Researcher: What surface does this nanobody cover on the S1 motif domain of Mycobacterium tuberculosis ribonuclease E?

Modeller: A largely nonpolar patch of strands and an adjoining short helix, with an aspartate among them. All structures and outcomes here are computed, and no experiment supports them.

Researcher: The target is GNIYLGIVQNVLPSMEAAFVDIGRGRNGVLYAGEVNWDAAGLGGADRKIEQALKPGDYVVVQVSKDPVGHKGARLTTQ

The starting nanobody is DVQLVESGGGLVHPGGSLRLSCAASGRIGPTDLLGWFRQAPGKDREFVAAIIWGLGITYYADSVQGRFTISRDNDKNSVYLQMNSLKPEDTAVYYCAASNSITVNFEAEKFKYWGRGTQVTVSS

Computed backbone of the complex, before any changes:
Amino acid sequence: GNIYLGIVQNVLPSMEAAFVDIGRGRNGVLYAGEVNWDAAGLGGADRKIEQALKPGDYVVVQVSKDPVGHKGARLTTQ
Amino acid sequence: DVQLVESGGGLVHPGGSLRLSCAASGRIGPTDLLGWFRQAPGKDREFVAAIIWGLGITYYADSVQGRFTISRDNDKNSVYLQMNSLKPEDTAVYYCAASNSITVNFEAEKFKYWGRGTQVTVSS
């Protein structure tokens, strides 16, 4: 998928996900399972989405799944 | 792992130009940030320039903006730093570095892979 420089909009610990504005009208979703935790410098119990990202952070992400229905694209940092 | 090898350093007069090369071995991912830092004697390493590998977006320290240009060659797995209008203050060991951080950040602590450095000396 295509690569974007995105801006973290929301970090939702209860969903284990972050919403990222990639400039396509609808935010993409970055699930904790798609985060490169070694790159974040986090291991074990510290592997939580809110420990890696905060609103306003710039991230480089790749689309791993195109939008389906009302859901935005699924993103990865891997 | 990624290994980085710098080359192209040397002695140059003020106002001159020099081009540094950094050859990477191993895979550079499209989201990776590659760049250059420098360290003058008695000082901490400072950020010089960076490029997002897959996007080609570039960043520069204020002190080098307009004089230095970072670029990449995907086929040669290499990053370059073209340094123009060199000043004595640019004298330093220049290091190629690669970040594995998931956010765009220019702090040296966020760069996991480092070359051994190449000396640049700007002097009469």

Numbering is sequential along each chain. Take binder swaps T31S+I57L+T103D. The old residues touch target V60, L5 and D57, respectively.

Modeller: That mutant is a much poorer predicted binder than the start, with no reliable pose. Placing an aspartate beside target D57 may cause repulsion, though the other swaps could contribute.

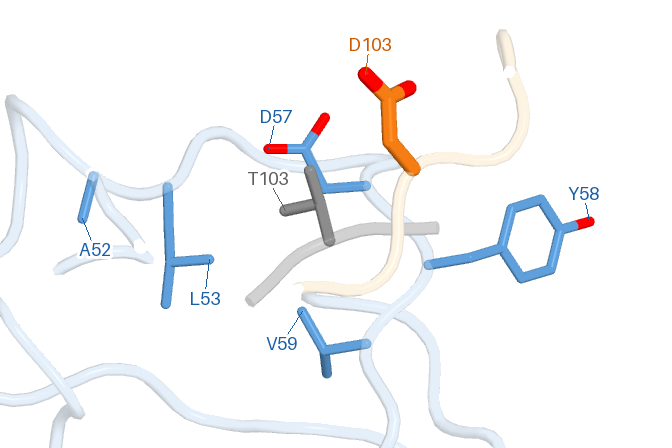
T103D overlaid on the earlier pose near target D57 and Y58, with the old side chain gray, the new orange and target residues blue. The close-ups each come from a single predicted structure, whose polar contacts are dashed; the description keeps to bonds found in a majority of the models.

Researcher: What about P30V+I57T+S101R? Binder P30 rests on target I3, I57 meets L5, and S101 grazes A39.

Modeller: The calculation strongly disfavors it and finds no convincing placement. Losing proline may loosen CDR1, while threonine offers target L5 less nonpolar surface.

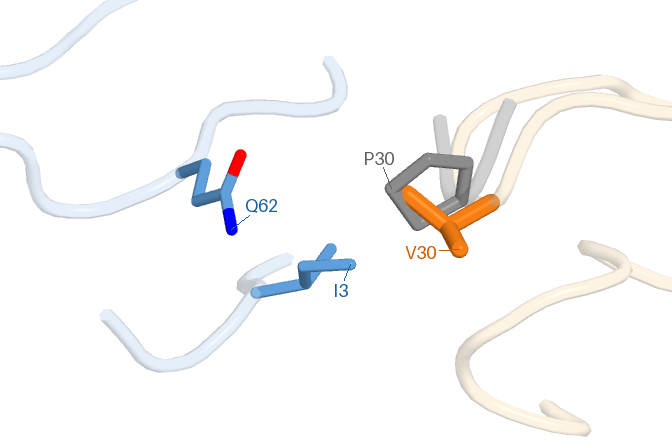
P30V near target I3 and Q62.

Researcher: And P30V+S101K+T103S, again changing the residues beside target I3, A39 and D57?

Modeller: It is a far poorer predicted binder, and its position is uncertain. Like the previous mutant, it removes P30 and puts a positive charge at 101, so I cannot separate those effects.

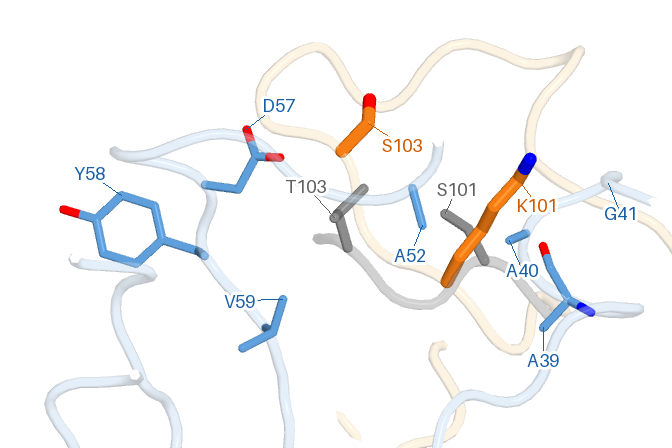
T103S+S101K overlaid on the earlier pose near target A39 and D57.

Researcher: How does P30S+I102L+V104S fare? Besides P30 on target I3, binder I102 contacts A40, L53 and T77, while V104 lies against Y58, their backbones hydrogen-bonded.

Modeller: It is heavily disfavored by the calculation, without a dependable pose. Serine could keep that backbone bond, but the two serines probably give up nonpolar packing.

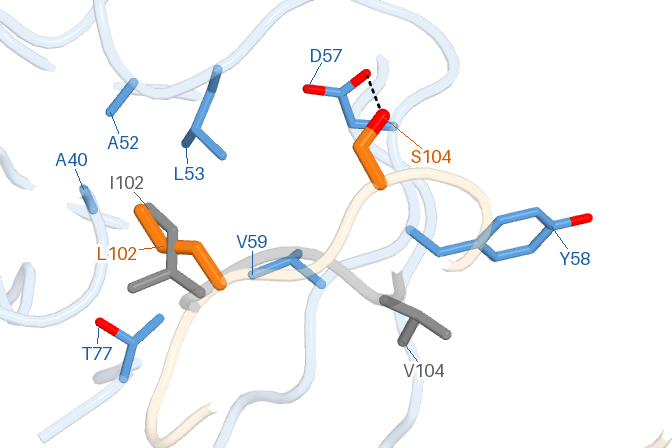
I102L+V104S near target L53 and Y58.

Researcher: Consider L55Y+I102L+T103K. Binder L55 spans target I3, Y4 and L5, I102 reaches A40, L53 and T77, and T103 meets D57.

Modeller: This is a poorer predicted binder than the start. No clear pose emerges, so contacts cannot explain it. Tyrosine's bulk or leucine's different branching might fit badly.

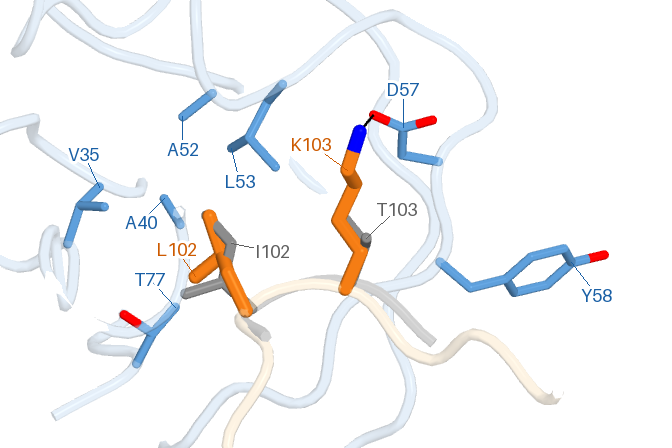
I102L+T103K near target L53 and D57.

Researcher: What of S101P+T103R+K110R? Binder S101 skims target A39, T103 touches D57, and K110 has no lasting contact.

Modeller: The calculation favors it, so all three swaps carry forward in the best design so far. R103 lies against target D57, while P101 and R110 make no steady contact. Binder T31 gains V61 and a hydrogen bond to T77's backbone, and I102 gains W37. Arginine may complement the aspartate's charge and proline may stiffen CDR3, but neither is tested alone.

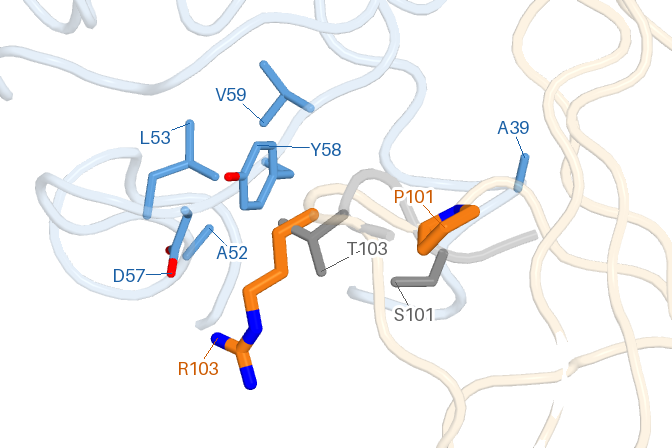
T103R+S101P near target D57 and A39.

Researcher: From there, L55I+N100V+R103F? Binder L55 covers target I3 through L5, N100 touches A39 and hydrogen-bonds to T77's backbone, and R103 meets D57.

Modeller: Predicted binding is much poorer than for the best design so far, with no settled pose. Valine cannot donate a side-chain hydrogen bond, and phenylalanine offers the aspartate no charge partner. Either could matter.

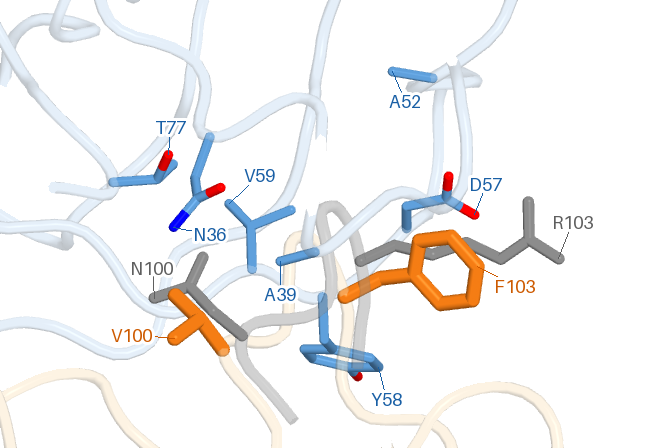
R103F+N100V near target D57, A39 and T77.

Researcher: And P30F+I57D+K112G? Binder P30 and I57 sit on target I3 and L5, and K112 hydrogen-bonds to D38's backbone.

Modeller: The calculation strongly disfavors this mutant and cannot place it reliably. A charge against target L5 is plausibly costly, as is removing the lysine side chain.

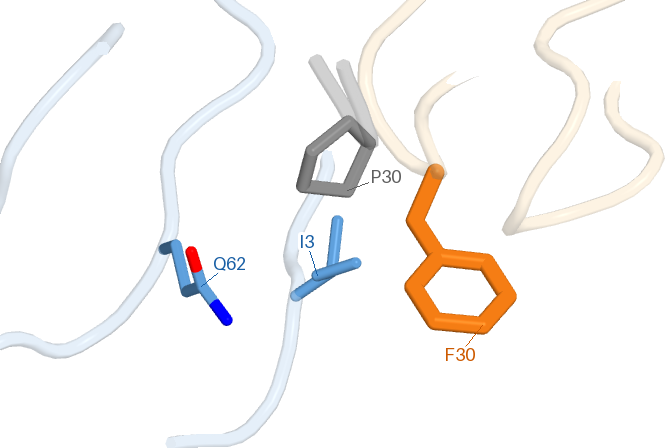
P30F near target I3 and Q62.

Researcher: Take T31W+I52Y+K112L. Binder T31 contacts target V60, V61 and T77's backbone, I52 also touches V60, and K112 bonds to D38's backbone.

Modeller: It is a far poorer predicted binder, lacking a trustworthy pose. Two large rings may crowd target V60, and leucine cannot replace lysine's hydrogen-bonding tip.

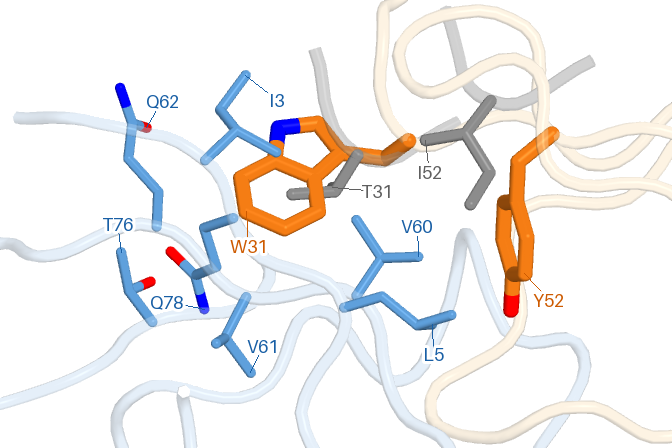
T31W+I52Y near target V60 and V61.

Researcher: What about L55R+I102L+R103K? Binder L55 covers target I3 through L5, and R103 meets D57. I102 now nestles among V35, W37, A40, L42, A52 and L53.

Modeller: Strongly disfavored by the calculation, it has no clear placement. Lysine keeps the charge at 103, but arginine at 55 puts one on a nonpolar patch. I102L is again suspect, though never isolated.

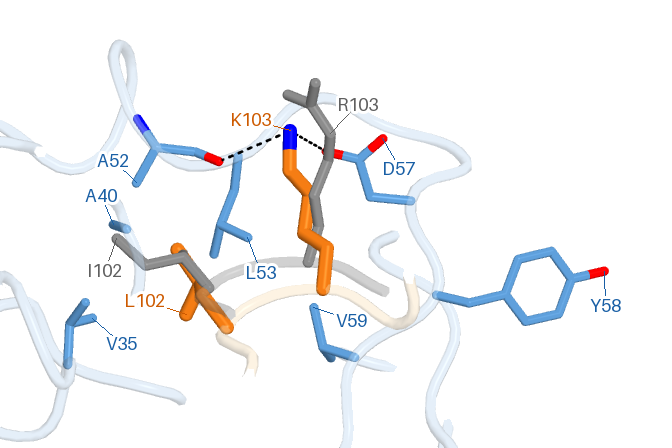
I102L+R103K near target V35, L53 and D57.

Researcher: And G54V+N100G+I102M? Binder G54 has no steady contact, N100 meets target A39 and T77, and I102 fills that same pocket.

Modeller: This mutant is a much poorer predicted binder, its pose unresolved. Glycine and methionine may make CDR3 too flexible, and valine may strain CDR2.

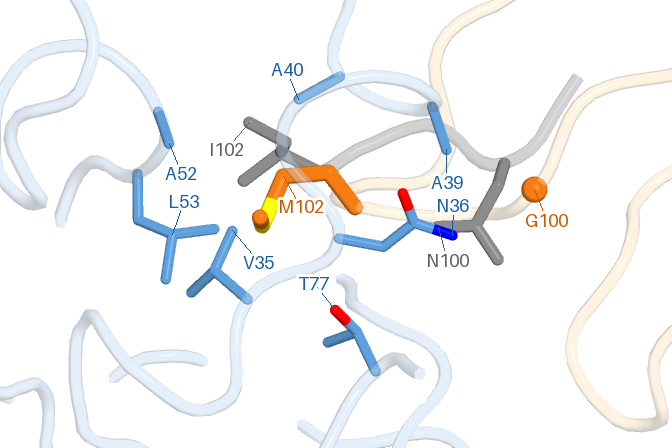
I102M+N100G near target A39, L53 and T77.

Researcher: How about D32W+I102V+N105S? Binder I102 occupies the pocket, while D32 and N105 make no lasting contact.

Modeller: The calculation strongly favors it, and these swaps join the best design so far. W32 rests on target A39, V102 keeps V35, W37, A52 and L53, and S105 makes no steady contact. Binder N100 gains a backbone-to-backbone hydrogen bond with A39, and K112 reaches G41. The smaller valine may let CDR3 settle while tryptophan covers the helix, but the credit belongs to the combination.

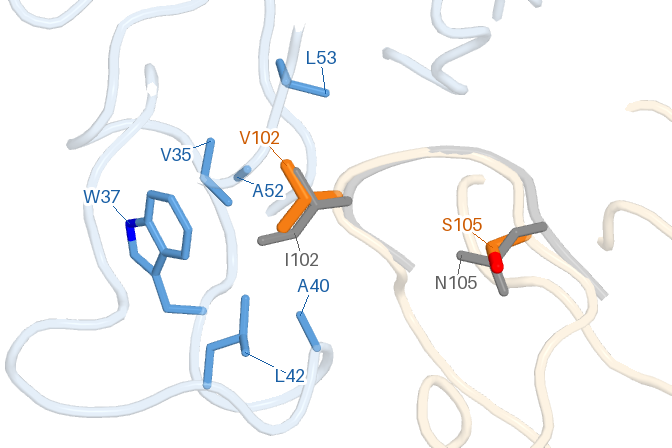
I102V+N105S near target V35, W37, A52 and L53.

Researcher: Building on that, T31I+Y59V+S99T? Binder T31 touches target V60 and V61, Y59 brushes L5, and S99 hydrogen-bonds to A39's backbone.

Modeller: It is a far poorer predicted binder. I31 adds target I3 and T77, but V59 and T99 lose their contacts. Binder V102 trades W37 for A40, and both W32's packing and N100's backbone bond with A39 disappear. Loosening the hold on the helix probably outweighs the extra strand contact.

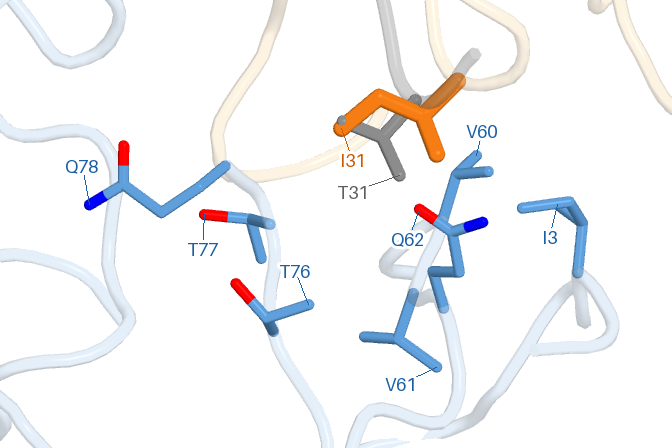
T31I near target I3, V60, V61 and T77.

Researcher: And P30Y+T31K+S99D, where the old residues meet target I3, the V60 and V61 pair, and A39's backbone?

Modeller: The calculation heavily disfavors it, yielding no credible pose. Lysine may suit the valines poorly, and a charged aspartate cannot donate a hydrogen bond as serine can.

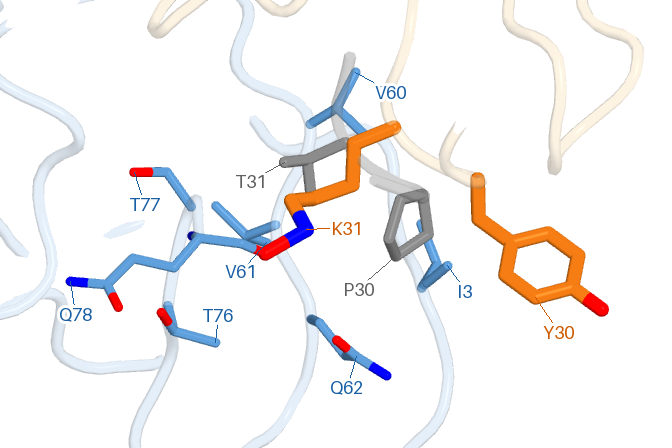
T31K+P30Y near target I3, V60 and V61.

Researcher: Consider T31I+P101L+V102W. Binder T31 touches target V60 and V61, P101 grazes A40, and V102 sits among V35, W37, A52 and L53.

Modeller: That makes a poorer predicted binder. I31 trades target V61 for I3 and T77, and L101 meets A40. W102 loses W37 but adds A40, V59, T77 and hydrogen bonds to the N36 and V60 backbones, while R103 bonds to A52's backbone. However, W32 leaves A39, and N100 loses its bonds to A39 and T77. The bulkier residues seem to gain contacts by displacing their neighbors.

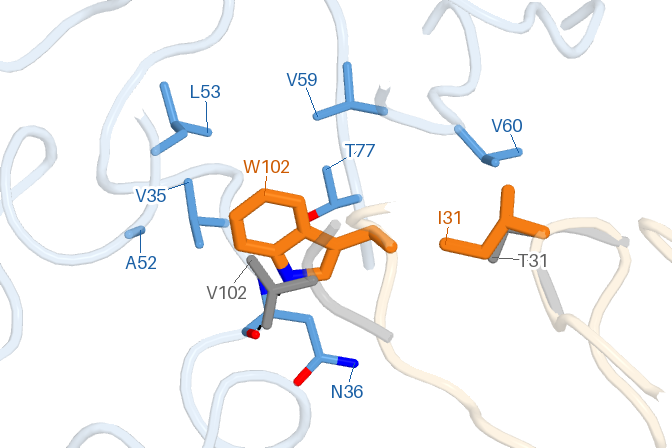
V102W+T31I near target V35, L53 and V60, with the old binder overlaid on the new pose.

Researcher: What of I57L+R103H+Y113F? Binder I57 touches target L5, R103 meets D57, and Y113 skims A39.

Modeller: It is strongly disfavored by the calculation. L57 and H103 keep their partners and F113 loses only a marginal contact, so contacts explain little. Histidine, mostly neutral, may complement target D57 less well than arginine.

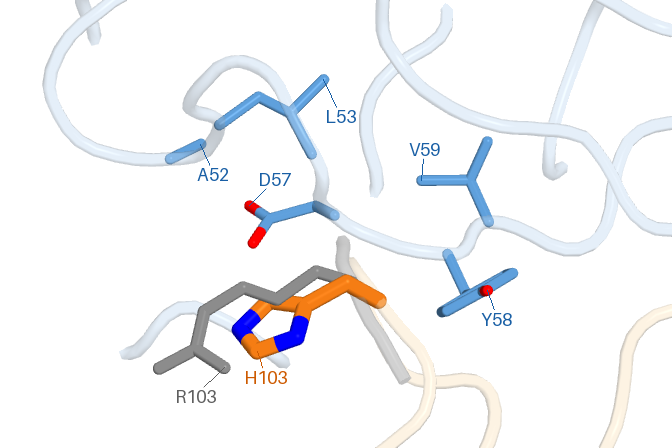
R103H near target D57 and Y58.

Researcher: And Y59F+V102T+K112T? Binder Y59 brushes target L5, V102 fills the pocket, and K112 contacts A39, G41 and D38's backbone.

Modeller: Predicted binding is much poorer. F59 and T112 make no steady contact. T102 hydrogen-bonds to the target's N36 and A40 backbones but loses W37 and A52. Binder T31 gains I3 and N100 bonds to N36, yet W32 and N100 both leave A39. A polar group in the pocket and the lost lysine may together shift the loop.

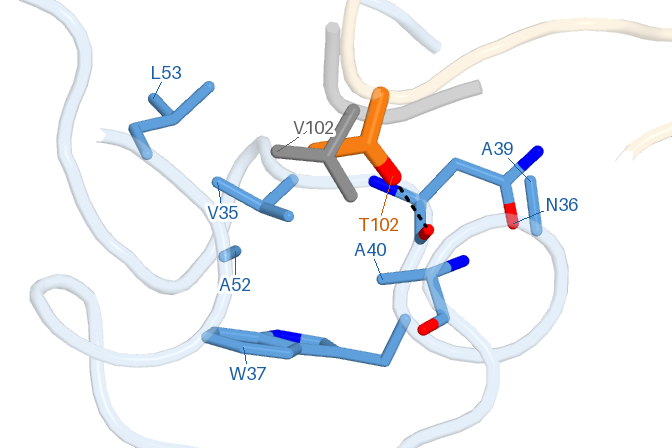
V102T near target V35, N36, A40 and L53.

Researcher: Which design is best overall, and what does this target want?

Modeller: The start plus D32W+S101P+I102V+T103R+N105S+K110R is a far better predicted binder than the original, with a confidently modelled interface: DVQLVESGGGLVHPGGSLRLSCAASGRIGPTWLLGWFRQAPGKDREFVAAIIWGLGITYYADSVQGRFTISRDNDKNSVYLQMNSLKPEDTAVYYCAASNPVRVSFEAERFKYWGRGTQVTVSS

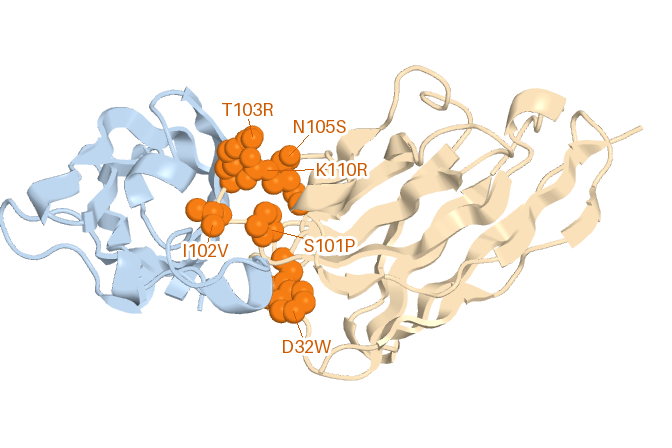
The whole final complex, with the target pale blue, the binder pale orange and side chains differing from the start as orange spheres.

Modeller: The predictions favor compact side chains on the target's strands: binder P30 on I3, T31 and I52 on V60, L55 and I57 around L5, and V104 pairing backbones with Y58. They favor a small, nonpolar, branched residue at 102 in the pocket of V35, W37, A52 and L53, with arginine at 103 beside D57. Around target D38 and A39, they favor tryptophan at 32 and backbone-directed hydrogen bonds from S99, N100 and K112. Since swaps always come in threes, each preference is an inference. The predictions argue against charges on the nonpolar strand patch, bulky or polar residues at 102, and extra contacts gained at the expense of the hold on target A39.